# Shaping a nanobody against S-adenosylmethionine decarboxylase proenzyme

An arginine projects from a helix of S-adenosylmethionine decarboxylase proenzyme, offering a binder both a charged tip and a long hydrocarbon stem. Around it, the site spans two helices bearing acidic, aliphatic and aromatic side chains, together with nearby loop and strand residues.

Target sequence: MTNALGRHVLLEFYGCPPETLTSTDYVEDVLVGAARVSNAHIVNHLFHQFLPYGVSGVVVIEESHYTIHTWPEHGYAAIDLFTCSDDVDVEVAIQYLKDHFKPSKIEKVEVDRGVNFKLEAV

Starting nanobody: QVQLVESGGGSVQAGGSLRLSCAASGSTSSIRTVGWFRQAPGKEREGVAALDWEGGGAYYANSVKGRFTVSLDNAKNTVYLQMNSLKPEDTALYYCAADTPRYFGGFRPEDYDYWGQGTQVTVSA

A model of the two together, with the target as the first chain:
């Protein structure tokens, strides 16, 4: 077990149908849904539509945050799932995102955050 | 308004199977999510499974993954929970619940507006 403050999962979604990545309403629906299904507590969210394409968004959760940026023209989304709590089921969130953005290929990198803290002996 | 009626509970020995039914009526076109919840004596109500009413996508709590399966019969407006390889710790009052907001409902009981009355499942050693 690492002595980390948080777990940060970086997702590369390739080969997504562009229609799943284009609408701010749909991208919000999916990322908020991923937070809810993973047992996170939503504090707030904000999503922005770019011209000519693309959505950037954040769902702030009590346990940290989920973020996304989409490139519909490439069928690609970059997704961050960051949590400080073991009660948040990141794997369910990933499955929910896969079901709704429908990537043909996924890459995942997990990063422990806050790992340089040391417990001092008394 | 949505009304939910559970059925199919009962007693079974460990390792056995049961299938619960949740019949929905009323404004069923407004349903986004149907969730299955359970409450064991002395414990909080916990989410077991959640189903997207339109798309049929299903999600499970870790304690039941691989043993429980949720399905929908659109013609009957009925959601099923197939419970296999049952364990004594699965003993609980089982509820179905429906959520109508645009977002998927998840596993939090407080996010669901409509509830059935529950059906008892008892698993003996």
């Amino acid at each position: 077990m690492t002595n980390a403050l948080g777990r940060h999962v970086l997702l590369e979604f390739y080969g997504c149908p562009p229609e799943t990545l284009t609408s701010t309403d749909y991208v919000e629906d999916v990322l908020v849904g991923a937070a809810r299904v993973s047992n996170a507590h939503i504090v707030n969210h904000l999503f922005h539509q770019f011209l000519p394409y693309g959505v950037s968004g954040v769902v702030v959760i009590e346990e940290s945050h989920y973020t996304i940026h989409t490139w519909p023209e490439h069928g690609y989304a970059a997704i961050d799932l960051f949590t400080c709590s073991d009660d948040v089921d990141v794997e369910v969130a990933i499955q929910y995102l896969k079901d709704h953005f429908k990537p043909s290929k996924i890459e995942k990198v997990e990063v422990d955050r806050g790992v340089n803290f040391k417990l001092e002996a008394v | 308004q949505v009304q939910l009626v559970e059925s199919g509970g009962g007693s079974v020995q460990a390792g056995g199977s049961l299938r619960l039914s949740c019949a929905a009526s009323g404004s069923t076109s407004s349903i986004r999510t149907v969730g299955w919840f359970r409450q064991a004596p002395g414990k909080e109500r916990e989410g077991v499974a959640a189903l997207d009413w339109e798309g049929g996508g299903a999600y499970y709590a870790n304690s039941v993954k691989g043993r429980f399966t949720v399905s929908l019969d659109n013609a009957k407006n009925t959601v099923y929970l197939q419970m296999n390889s049952l364990k004594p710790e699965d003993t609980a009052l089982y509820y179905c619940a429906a959520d109508t907001p645009r977002y998927f409902g998840g596993f939090r009981p407080e996010d669901y507006d409509y509830w059935g009355q529950g059906t008892q499942v008892t698993v003996s050693a």

Residues are numbered sequentially along each chain, not by an antibody scheme. The structures are predicted, and every effect on binding is a computed judgement of the modelled interface rather than a measurement.

At the start, all three of the binder's complementarity-determining regions (CDRs) reach the target. Arg32 in CDR1 pairs with target Asp29, while Tyr59 in CDR2 lies against target Val37, Gln95 and Tyr96. In CDR3, Asp99, Tyr103, Phe104 and Asp111 gather around the helical arginine, target Arg36. Each step mutates the baseline, meaning the best design so far, and is compared with it.

## 1. Positions 32, 103 and 108

Mutating binder arginine 32 to tyrosine, tyrosine 103 to isoleucine and arginine 108 to histidine is predicted to weaken binding greatly. In the baseline, Arg32 forms a salt bridge with target Asp29, Tyr103 hydrogen-bonds to target Glu28 and covers part of its helix, and Arg108 hydrogen-bonds to target His41. The variant cannot be placed reliably, and the loss cannot be assigned to one mutation. The starting design remains the baseline.

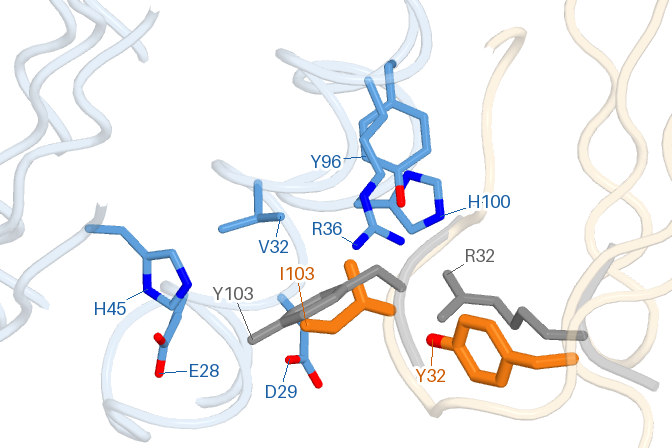
Tyrosine 103 to isoleucine and arginine 32 to tyrosine near target Glu28, Asp29 and Arg36, with old side chains gray, new ones orange and target residues blue. Dashes in these pictures mark polar contacts in a single prediction; the discussion ignores those that don't recur across predictions.

## 2. Position 57

With binder glycine 57 changed to tyrosine, the modelled interface improves. The glycine has no consistent partner, whereas the tyrosine rests against target Asp99 and hydrogen-bonds to its backbone. Elsewhere, binder Asp52 gains a hydrogen bond to target His100, and binder Asn62 loses one to target Asp89. Extending CDR2 over more target surface plausibly explains the gain. Tyr57 is carried forward.

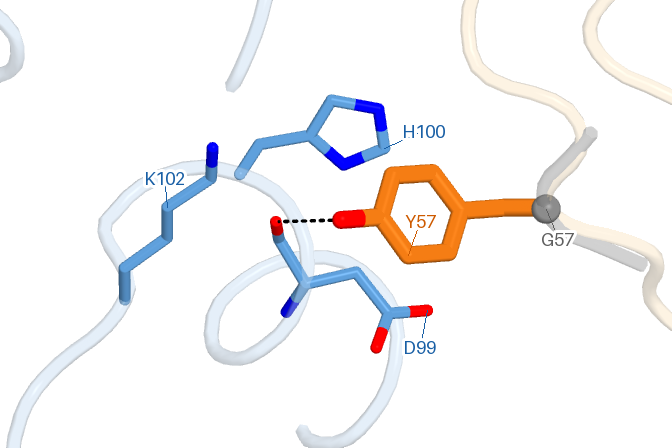
Glycine 57 to tyrosine beside target Asp99, His100 and Lys102.

## 3. Position 111

Changing binder aspartate 111 to phenylalanine leaves predicted binding about the same. The salt bridge with target Arg36 disappears, but the ring still lies against that residue. Aromatic faces associate well with arginine, so one interaction may replace the other. The baseline keeps Asp111.

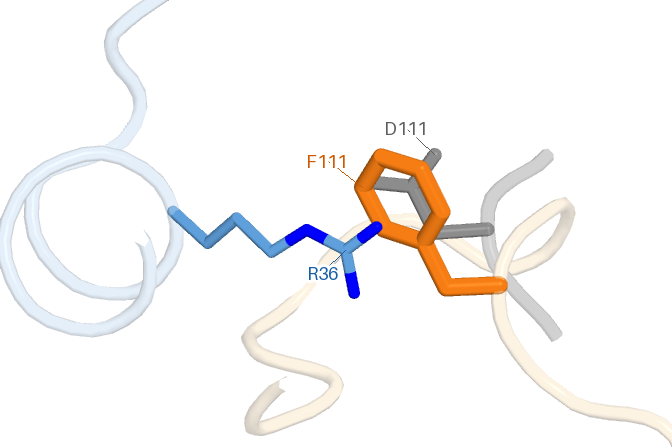
Aspartate 111 to phenylalanine beside target Arg36.

## 4. Position 106

The mutation of binder glycine 106 to serine ranks far lower. This glycine only grazes target Arg36 and Val37, and the variant has no dependable placement, so contacts do not explain the result. CDR3 may need glycine's small size or unusual backbone freedom here. Gly106 stays.

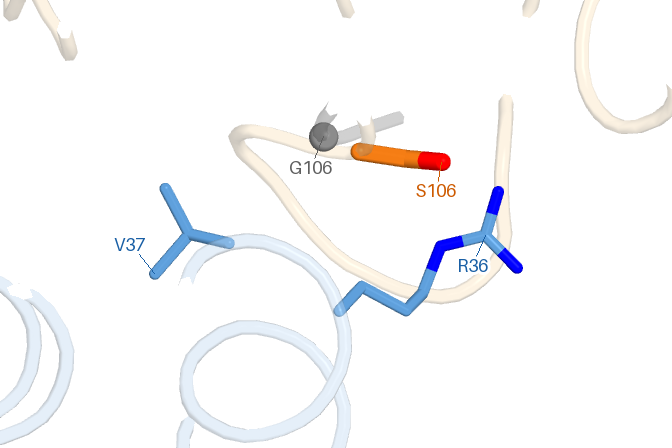
Glycine 106 to serine, laid onto the earlier design's pose near target Arg36 and Val37.

## 5. Position 57

Mutating binder tyrosine 57 to proline has little effect on expected affinity. Proline keeps the contact with target Asp99 but not the hydrogen bond to its backbone. Hydrogen bonds from binder Arg32 and Asp52 to target Tyr96 and His100 also vanish. Covering this surface may therefore matter more than the bond tyrosine makes. Tyr57 is retained.

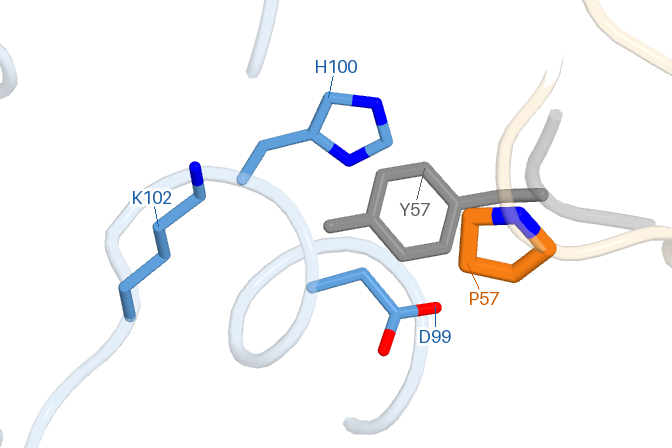
Tyrosine 57 to proline beside target Asp99, His100 and Lys102.

## 6. Position 55

Changing binder glycine 55 to arginine is expected to enhance affinity. Where glycine makes no lasting contact, arginine lies against target Tyr26 and His100, hydrogen-bonds to the histidine and forms a salt bridge with target Asp29. Binder Tyr59 also replaces Asp52 as a hydrogen-bond partner of target His100. A long, positive side chain seems well suited to reaching the acidic helix from here. Arg55 joins the baseline.

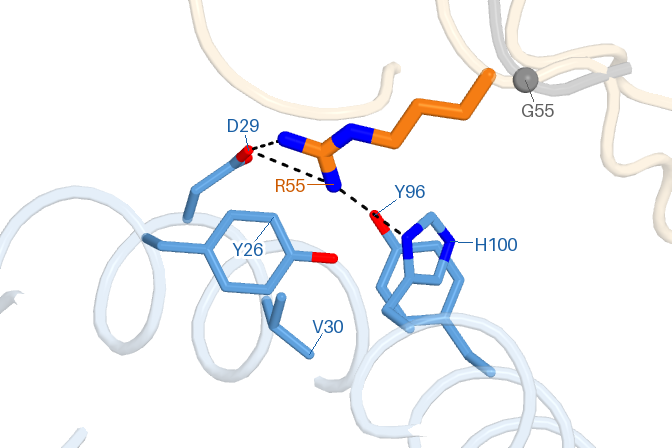
Glycine 55 to arginine among target Tyr26, Asp29 and His100.

## 7. Positions 55, 59 and 104

When binder arginine 55 changes to proline, tyrosine 59 to alanine and phenylalanine 104 to valine, the modelled interface deteriorates sharply. These mutations remove the charge paired with target Asp29 and both rings resting on target Val37 and Tyr96. No reliable arrangement of the complex emerges. Lost hydrophobic contact is a likely contributor, although the effects cannot be separated. The baseline stands.

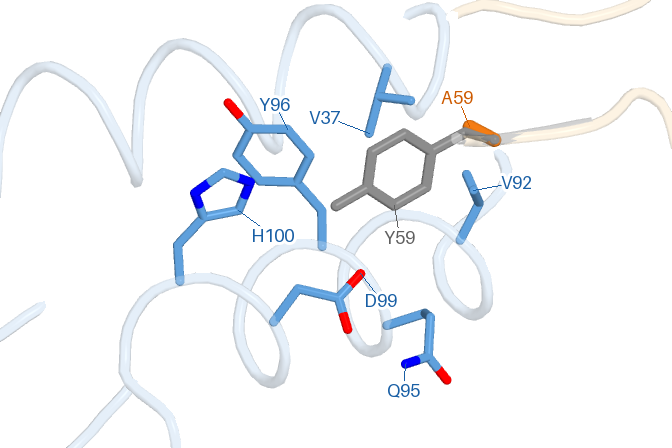
Tyrosine 59 to alanine, laid onto the earlier design's pose near target Val37, Val92, Gln95 and Tyr96.

## 8. Position 103

The mutation of binder tyrosine 103 to tryptophan ranks about level with the baseline. Tryptophan gives up the hydrogen bond to target Glu28, but still covers target Glu28, Asp29 and Val32 and extends to Arg36 and His45. The broader contact may offset the lost bond. Tyr103 stays in the baseline.

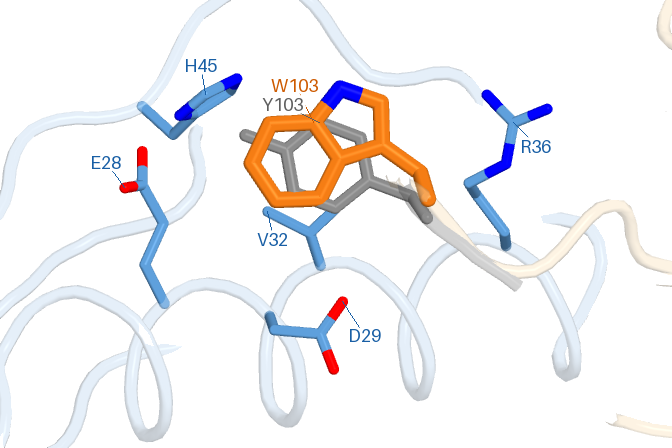
Tyrosine 103 to tryptophan against target Glu28, Asp29, Val32, Arg36 and His45.

## 9. Positions 52, 55 and 111

Mutating binder aspartate 52 to glycine, arginine 55 to threonine and aspartate 111 to glutamine is predicted to impair binding severely. Asp52 only brushes target Tyr96 and His100, but Arg55 and Asp111 form salt bridges with target Asp29 and Arg36, respectively. Neutral replacements cannot keep those pairings, which may contribute, though the variant's placement is too uncertain to interpret. None of the mutations is kept.

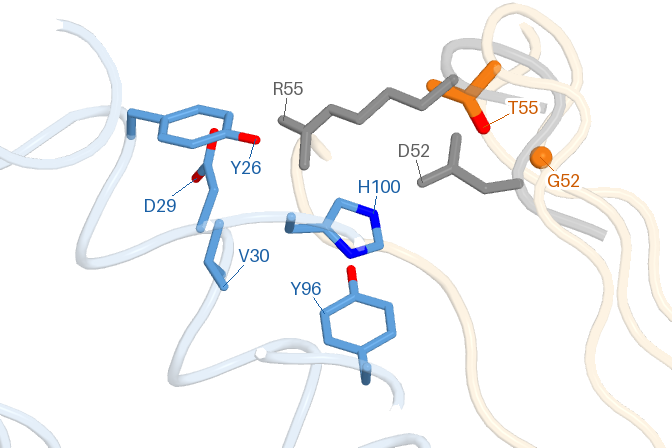
Arginine 55 to threonine and aspartate 52 to glycine near target Tyr26, Asp29, Tyr96 and His100.

## 10. Position 104

Changing binder phenylalanine 104 to tyrosine is expected to reduce affinity greatly. Both residues lie against target Val37 and Tyr96 and make a backbone hydrogen bond with target Arg36, so their own contacts do not explain the drop. Elsewhere, binder Tyr59 and Arg108 lose hydrogen bonds to target His100 and the Ala40 backbone. The added hydroxyl may be difficult to bury in this snug, hydrophobic spot. Phe104 remains.

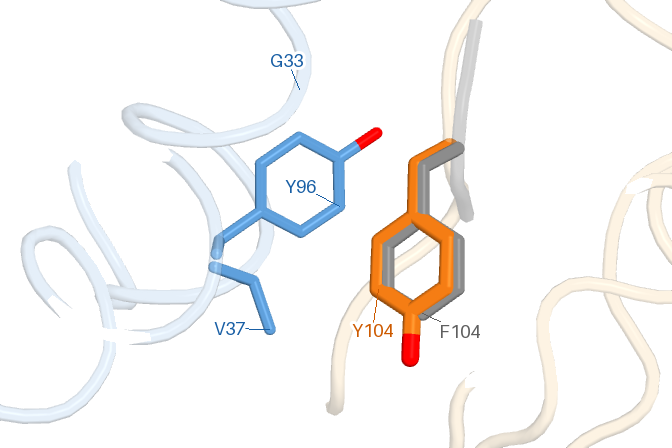
Phenylalanine 104 to tyrosine beside target Gly33, Val37 and Tyr96.

## 11. Position 111

Binder aspartate 111 to phenylalanine, now tested with Arg55 present, again leaves predicted binding essentially unchanged. The ring keeps contact with target Arg36 without the salt bridge, and binder Tyr103 regains contact with that arginine. Either an acid or an aromatic ring appears acceptable here. The baseline is unchanged.

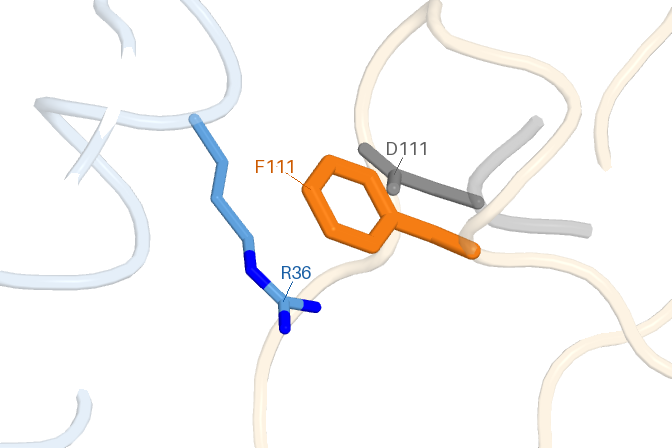
Aspartate 111 to phenylalanine next to target Arg36.

## 12. Positions 52, 108 and 111

With binder aspartate 52 mutated to tryptophan, arginine 108 to isoleucine and aspartate 111 to proline, the design ranks far lower. In the baseline, Arg108 hydrogen-bonds to the target loop at Asn39 and Ala40, which an isoleucine side chain cannot do. Tryptophan could also crowd CDR2, and proline could distort CDR3 while removing the salt bridge to target Arg36. Without a trustworthy model of the complex, these remain possibilities. The variant is dropped.

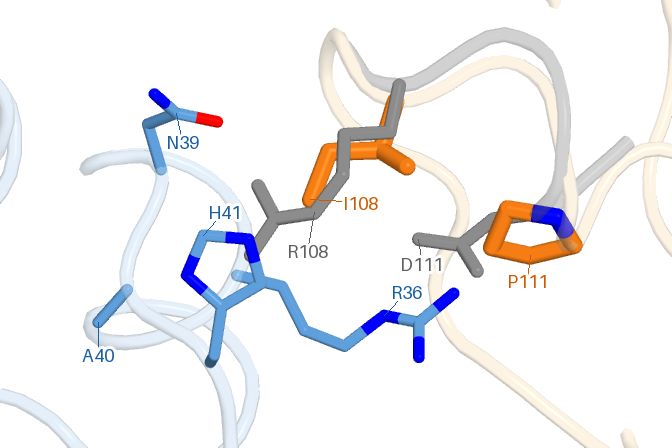
Arginine 108 to isoleucine and aspartate 111 to proline, laid onto the earlier design's pose near target Arg36, Asn39, Ala40 and His41.

## 13. Position 102

Mutating binder arginine 102 to serine makes little difference to expected affinity. Arginine forms a salt bridge with target Glu28 and hydrogen-bonds to the backbone of target Asp25, while serine merely skims target Asp29. Polar contacts can be worth little when water competes for them, which may be the case here. The baseline keeps Arg102.

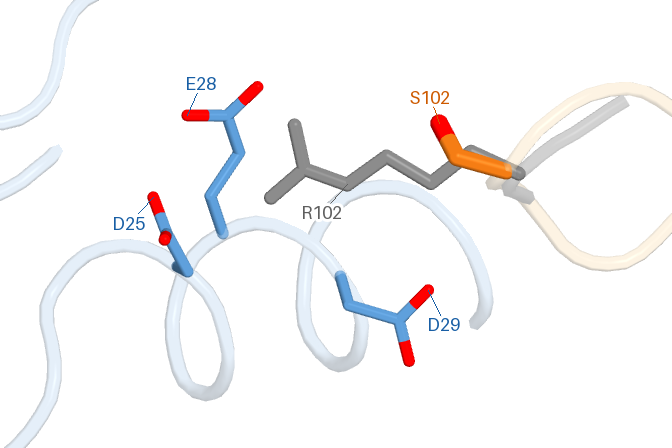
Arginine 102 to serine near target Asp25, Glu28 and Asp29.

## 14. Position 103

Changing binder tyrosine 103 to alanine is predicted to weaken binding substantially. The contacts with target Glu28, Asp29 and Val32 disappear, and alanine meets only target Arg36. Binder Arg102 also loses its salt bridge to target Glu28. Since tryptophan is tolerated, a methyl group is probably too small to cover this helix face. The mutation is discarded.

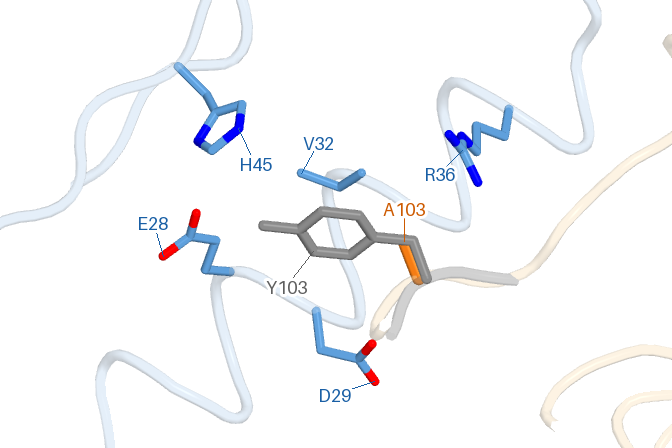
Tyrosine 103 to alanine near target Glu28, Asp29, Val32 and Arg36.

## 15. Position 103

When binder tyrosine 103 changes to phenylalanine, predicted binding holds steady. The hydrogen bond to target Glu28 is lost, but the ring still covers target Glu28, Asp29 and Val32 and now reaches His45. Together with the tryptophan and alanine results, this suggests that the ring matters and the hydroxyl is dispensable. The baseline does not change.

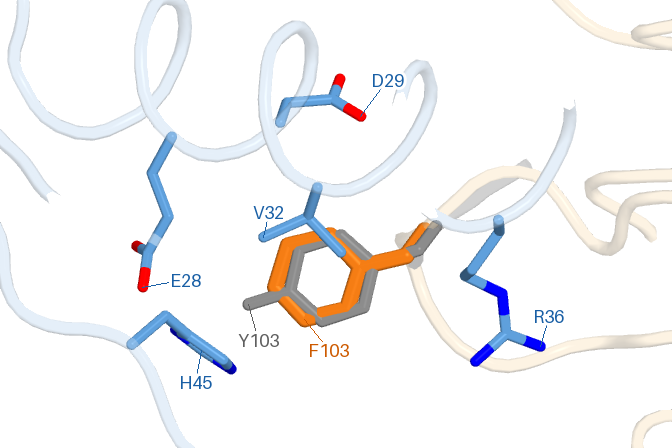
Tyrosine 103 to phenylalanine against target Glu28, Asp29, Val32 and His45.

## 16. Positions 101, 103 and 111

Mutating binder proline 101 to serine, tyrosine 103 to tryptophan and aspartate 111 to phenylalanine is predicted to strengthen binding. Ser101 lightly meets target Arg36, where proline has no regular contact. Trp103 trades the hydrogen bond to target Glu28 for wider coverage that includes Arg36 and His45, and Phe111 rests on the same arginine. Binder positions 99 and 111 both lose their salt bridges to it, while binder Arg32 and Asn62 regain hydrogen bonds to target Tyr96 and Asp89.

Trp103 and Phe111 are each neutral alone, and Ser101 is not tested separately, so the gain could come from the serine or from the combination. All three enter the baseline.

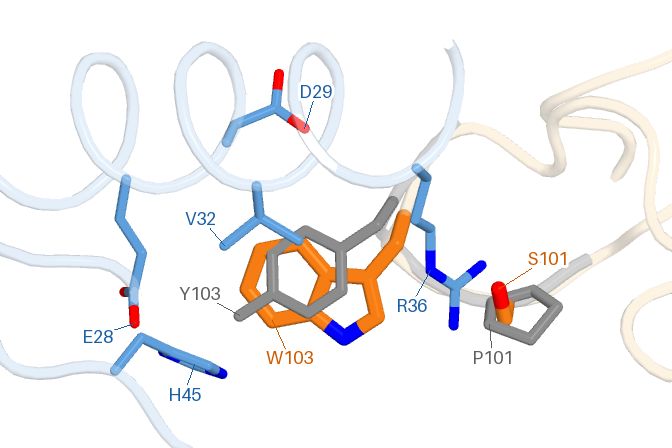
Tyrosine 103 to tryptophan and proline 101 to serine near target Glu28, Val32, Arg36 and His45.

## 17. Position 104

With binder phenylalanine 104 changed to leucine, the modelled interface deteriorates severely. Phenylalanine sits against target Val37 and Tyr96, whereas the leucine variant finds no convincing position on the target. Leucine is hydrophobic but lacks a flat ring, and tyrosine has the ring but adds a polar group, so this spot appears to select for both shape and nonpolar character. Phe104 is kept.

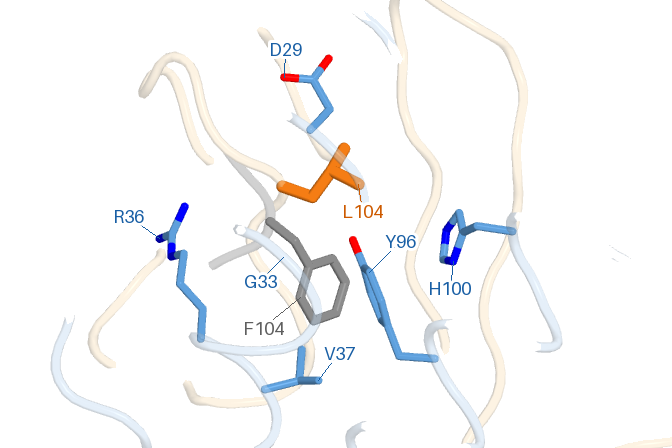
Phenylalanine 104 to leucine near target Gly33, Arg36, Val37 and Tyr96.

## The final design and what the target wants

The best design is the baseline from step 16, which carries glycine 55 to arginine, glycine 57 to tyrosine, proline 101 to serine, tyrosine 103 to tryptophan and aspartate 111 to phenylalanine. It ranks far higher than the start, and its interface is predicted with confidence.

Final sequence: QVQLVESGGGSVQAGGSLRLSCAASGSTSSIRTVGWFRQAPGKEREGVAALDWERGYAYYANSVKGRFTVSLDNAKNTVYLQMNSLKPEDTALYYCAADTSRWFGGFRPEFYDYWGQGTQVTVSA

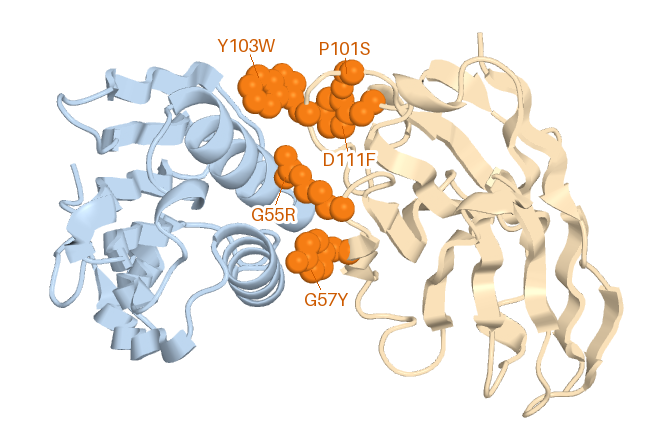
The final complex, with the target pale blue, the binder pale orange and side chains that differ from the start shown as orange spheres.

The predictions favor an aromatic center in CDR3: phenylalanine at binder position 104 against target Val37 and Tyr96, and tyrosine, phenylalanine or tryptophan at 103 across target Glu28, Asp29 and Val32, with glycine nearby at 106. In CDR2, they favor arginine at 55 to reach target Asp29 and His100, and a residue at 57 that covers target Asp99. Target Arg36 accepts either aspartate or phenylalanine at binder position 111, with the ring favored in combination with Ser101 and Trp103. The charge at binder position 102 appears optional.

Binder Arg32, Tyr59 and Arg108 also carry the modelled interface and are prudent to keep, although they are mutated only in groups. The clearest changes to avoid, according to the predictions, are shrinking position 103 to alanine, replacing Phe104 with tyrosine or leucine, and giving position 106 even the small side chain of serine.